Q: What is the target, and where does the binder sit?

A: The target is NusG, a bacterial transcription termination and antitermination protein. A 65-residue minibinder with two helices lies across a site made of strands, loops and helices. All structures and outcomes here are computed rather than measured.

Q: Here is the target: MEDNNLVSFDQGWFVIQTYAGYERKVKEDLLERAELYNMADKILRVEIPTETIRTEVNGKMKEVEENLFPGYVLVEMNMTDEAWFIVRNTPNVTGFVGSHGNRSKPTPLFEQEIQDILVGMGKVVREIDFDVFVGKRVRIVDGAFSGFEAPITEINGDKLTLTVDMFGRATPVELDMHQIEDIQA

And the starting binder: MSLFEIYGIQFAAAFIQMEEEKEEVIEKYKDSDKEVLESELRNVQFKYHLRKFRLKMAYKEALAQ

Each variant faces the incumbent, the best design so far. Binder K52, on helix 2, grazes target G143. Which binds more tightly, K52→A or the start?

A: They look equivalent in the predictions, so the start stays. Alanine makes no steady contact and the pose shifts. The lysine seems dispensable.

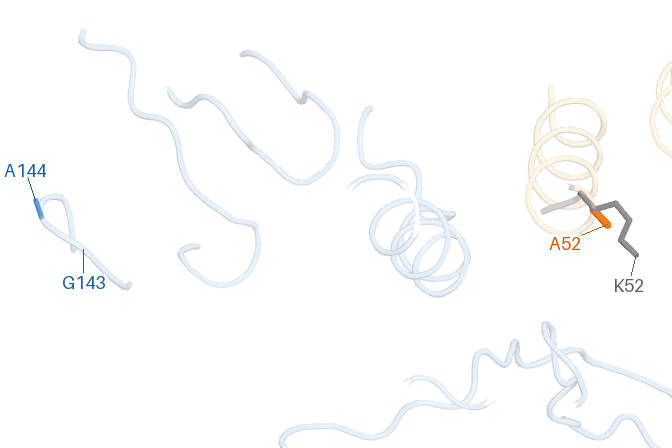
K52→A near target G143 and A144, with the old side chain gray, the new one orange and target residues blue. In every panel, a dashed line is a polar contact in that particular model; the text counts only contacts that most of the models share.

Q: On helix 1, I16 rests against target F167. Does I16→Y improve, impair or maintain binding?

A: It likely maintains predicted binding, and I16 stays. Tyrosine finds no lasting partner in the shifted pose, suggesting the old contact is not essential.

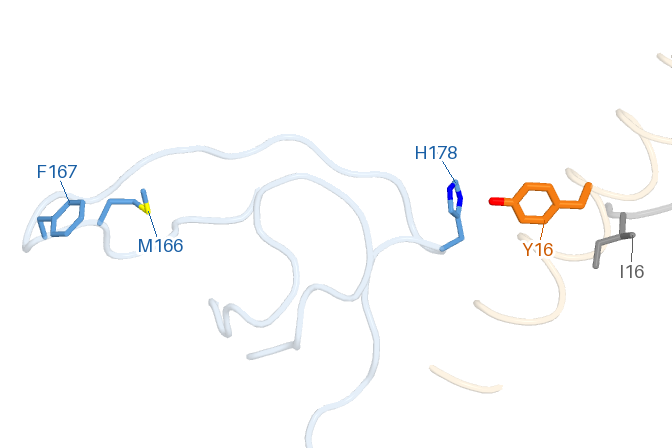
I16→Y near target M166, F167 and H178.

Q: M57, on helix 2, brushes target G120 and K123. Would you keep M57→D or drop it?

A: Drop it; predicted binding suffers greatly. The variant cannot be placed reliably. A short, charged side chain may be costly to shield from water here.

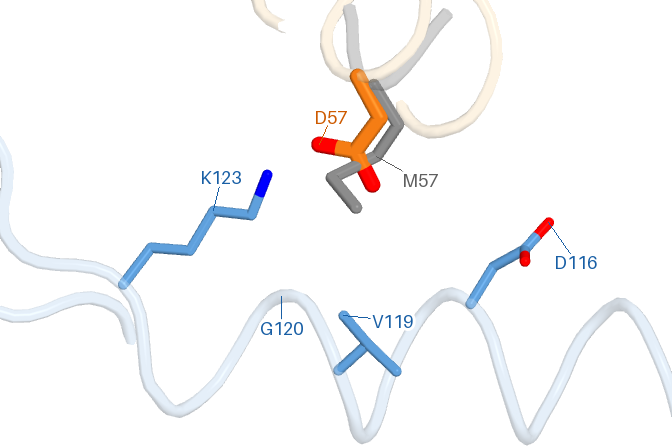
M57→D overlaid on the earlier pose, with target D116, G120 and K123.

Q: G8, on helix 1, lightly touches target A144, S146 and G147. Is G8→F better, worse or a tie?

A: Worse, by prediction, and no dependable pose emerges. A large ring may not fit where glycine sits.

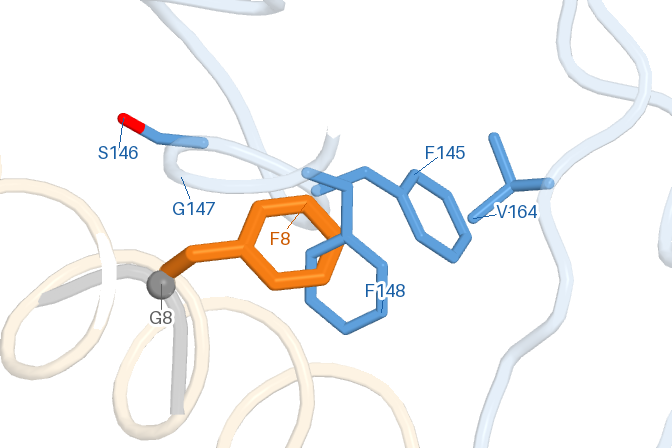
G8→F overlaid on the earlier pose, with target F145, S146 and G147.

Q: K60, late in helix 2, just reaches target V125. How does K60→Y compare with the incumbent?

A: It is predicted to outperform it and becomes the incumbent. Tyrosine packs against target V125 and I128 and hydrogen-bonds to the backbone of target R126. The pose shifts, bringing binder F4, Y7 and F11 onto target F130. The ring probably offers this nonpolar patch more surface than lysine does.

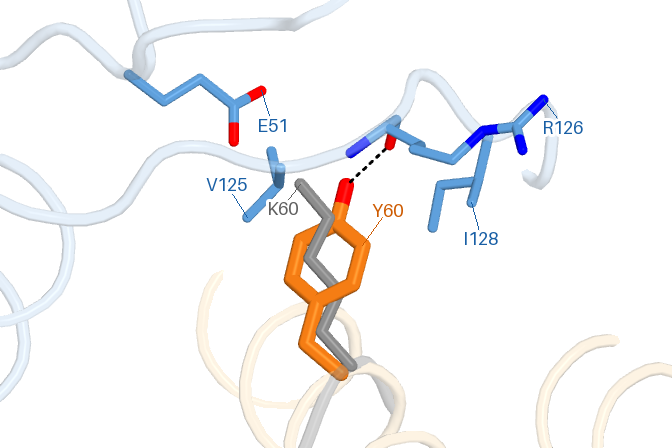
K60→Y with target V125, R126 and I128, the old binder overlaid on the new pose.

Q: L50, on helix 2, now sits against target F69 and E113. Is binding impaired by L50→M?

A: Yes, predicted binding is badly impaired. Methionine keeps both partners and adds target I117, but helix 1 moves from target F130 and F133 toward M177. Leucine's branched shape may seat the binder better.

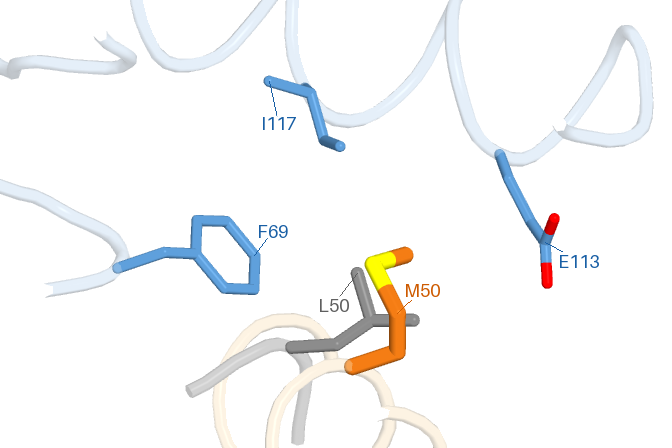
L50→M with target F69, E113 and I117.

Q: Binder M57 now skims target E51, G120 and K123. Which binds more tightly, M57→L or the incumbent?

A: The incumbent, by a wide predicted margin. Leucine leans on target D116, while helix 1 loses contacts with target F130 and F133. Being nonpolar seems insufficient here; methionine's reach and flexibility may matter.

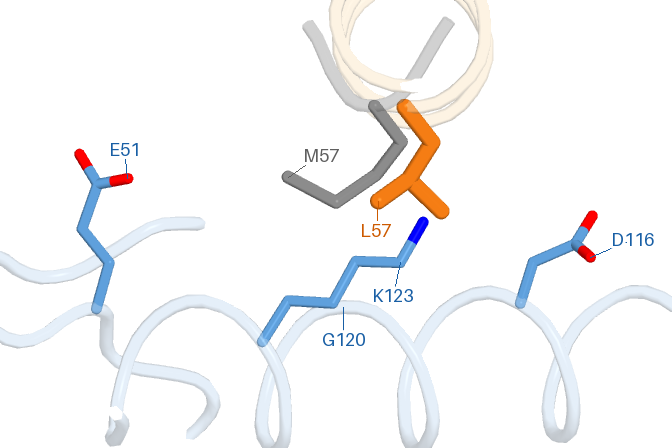
M57→L with target E51, D116, G120 and K123.

Q: F11, on helix 1, lies against target F130. What is your estimate for F11→L?

A: It improves predicted binding and is carried forward with Y60. Leucine has no steady contact in this model, but the pose shifts. Binder M57 meets target K123 and binder Y60 hydrogen-bonds to target E51, while contacts with target F133 and I128 are lost. The smaller side chain may let helix 2 settle better.

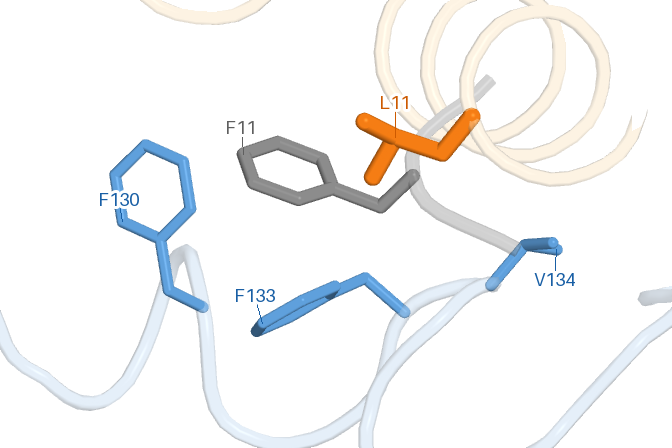
F11→L near target F130, F133 and V134.

Q: F46, midway along helix 2, nestles among target V15, F69, Y72, V97 and L109. Keep F46→Y or drop it?

A: Drop it; computed binding falls sharply, and its placement is uncertain. The added hydroxyl probably lacks room or a hydrogen-bond partner in this largely nonpolar pocket.

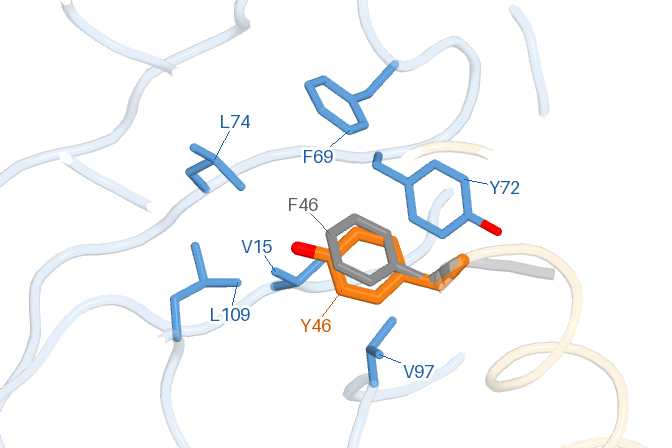
F46→Y overlaid on the earlier pose, with target V15, F69, Y72, V97 and L109.

Q: Y7, on helix 1, currently has no stable target contact. Is Y7→M better, worse or a tie?

A: It is predicted to be worse. Methionine also finds no partner, and binder M57 and Y60 lose their links to target K123 and E51, respectively. Local contacts do not explain this distant effect.

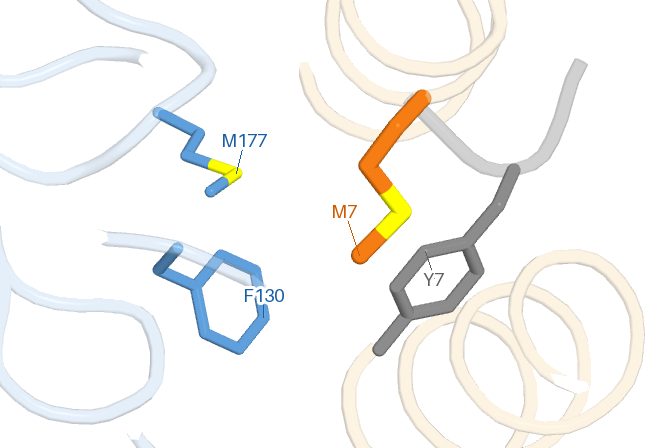
Y7→M near target F130 and M177.

Q: Binder L11 likewise lacks a steady partner. How does L11→S measure up to the incumbent?

A: It probably matches it in modelled binding, so L11 stays. Serine makes no lasting contact either. Binder K52 and K56 gain salt bridges to target D176 and D158 without evident benefit. Position 11 apparently need not be nonpolar.

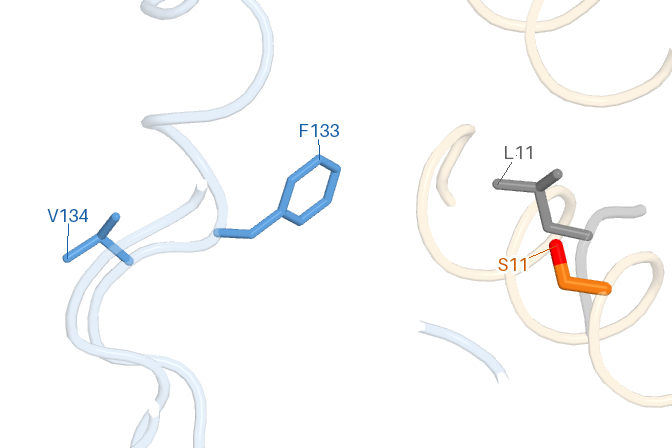
L11→S near target F133 and V134.

Q: E35, early in helix 2, touches target N102. Does E35→D impair binding?

A: Not at all; predicted binding is enhanced, and D35 joins L11 and Y60 in the incumbent. Aspartate keeps the contact and adds a hydrogen bond to the backbone of target N102. Its shorter side chain probably positions the same charge better against this loop.

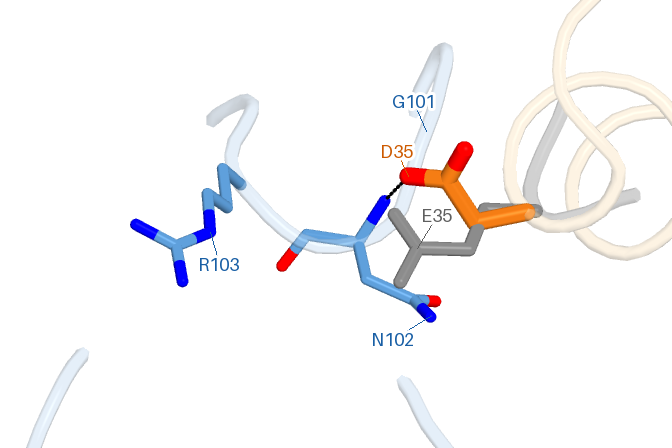
E35→D with target G101, N102 and R103.

Q: Binder M57 now rests on target K123. Between M57→E and the incumbent, which binds more tightly?

A: The predictions strongly favor the incumbent. Glutamate makes no steady contact despite the nearby lysine. The pose shifts, and binder N43, F53 and Y60 each lose an interaction. Together with aspartate and leucine, this suggests a need for a side chain that is both flexible and nonpolar.

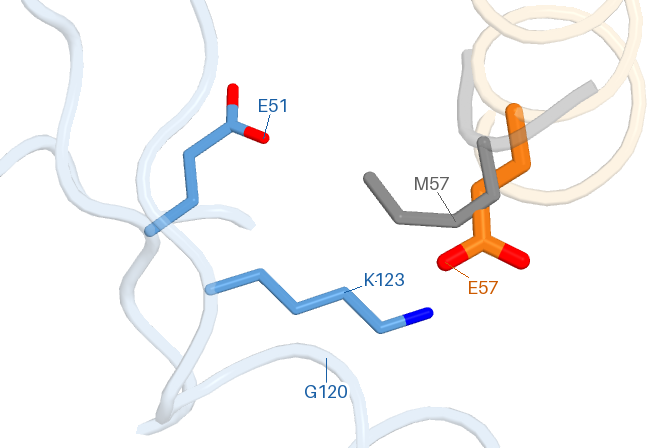
M57→E near target E51, G120 and K123.

Q: Binder L50 still contacts target F69 and E113. Would L50→N improve, impair or maintain binding?

A: It is expected to impair binding severely, with no trustworthy pose. Asparagine is close to leucine in size, but its polar amide probably makes a poor partner for the ring of target F69.

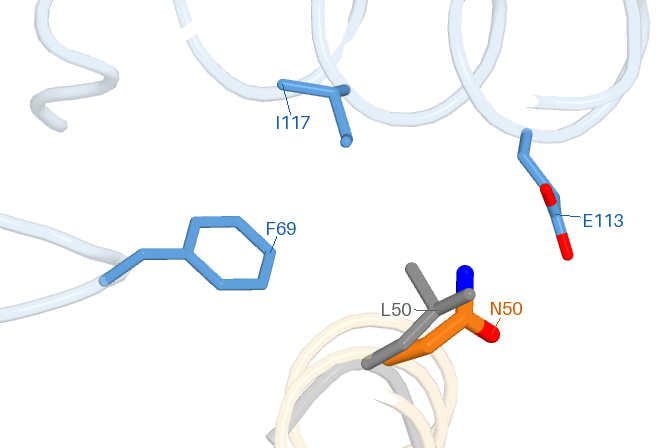
L50→N overlaid on the earlier pose, with target F69, E113 and I117.

Q: R42, on helix 2, hydrogen-bonds to target Q17 and the T94 backbone, and lies against target Q17, G95 and V97. Would you keep R42→E?

A: No; predicted binding suffers. In a shifted pose, glutamate still touches target Q17 and hydrogen-bonds to target Y72, but arginine's hydrogen bonds are gone. Glutamate is shorter and cannot donate them, which likely explains the loss.

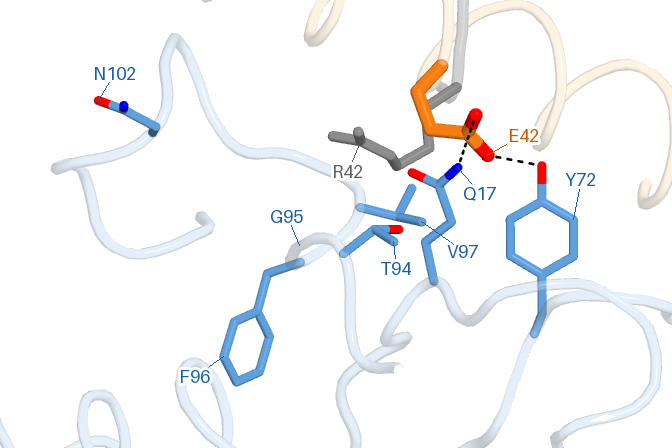
R42→E with target Q17, Y72, T94, G95 and V97.

Q: Which design is best overall?

A: The one carrying F11→L + E35→D + K60→Y. It is predicted to bind far better than the start, with a confidently modelled interface.

Its sequence is: MSLFEIYGIQLAAAFIQMEEEKEEVIEKYKDSDKDVLESELRNVQFKYHLRKFRLKMAYYEALAQ

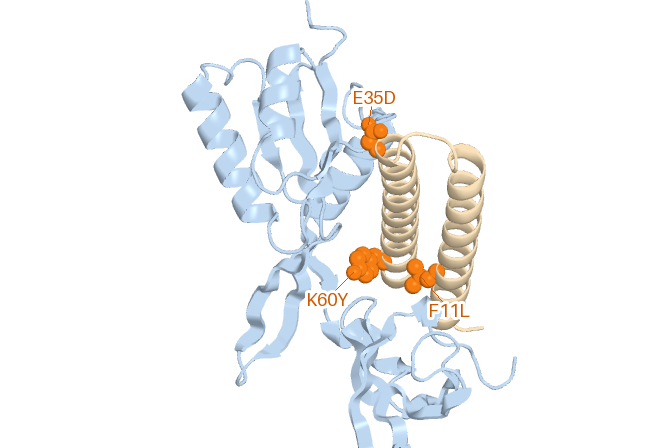
The final complex, with the target pale blue, the binder pale orange and the side chains of F11→L + E35→D + K60→Y as orange spheres.

Q: What does this target want from a binder?

A: The predictions favor an interface carried by helix 2. At its center, F46 fills a nonpolar target pocket and branched L50 meets target F69. Binder H49 and F53 also contact that ring, though neither is varied here. Farther along, flexible M57 lies against target K123, and aromatic Y60 reaches target V125, F130 and E51.

Toward the other end, they favor hydrogen bonding: a short acid at binder position 35 for the target's N102 backbone, and arginine at 42 for target Q17 and T94. Binder S39, E40 and N43, also unvaried, bond to the target loop from G98 to G101.

Helix 1 appears more tolerant in places. Position 16 accepts tyrosine, and position 11 favors something smaller than phenylalanine. Leucine there touches target M177 in the final model, but serine fares about as well.

The predictions argue against phenylalanine at binder position 8, methionine at 7, a reversed charge at 42 and polar replacements at 50 or 57. Even conservative substitutions at the nonpolar anchors, namely F46→Y, L50→M and M57→L, carry large predicted costs.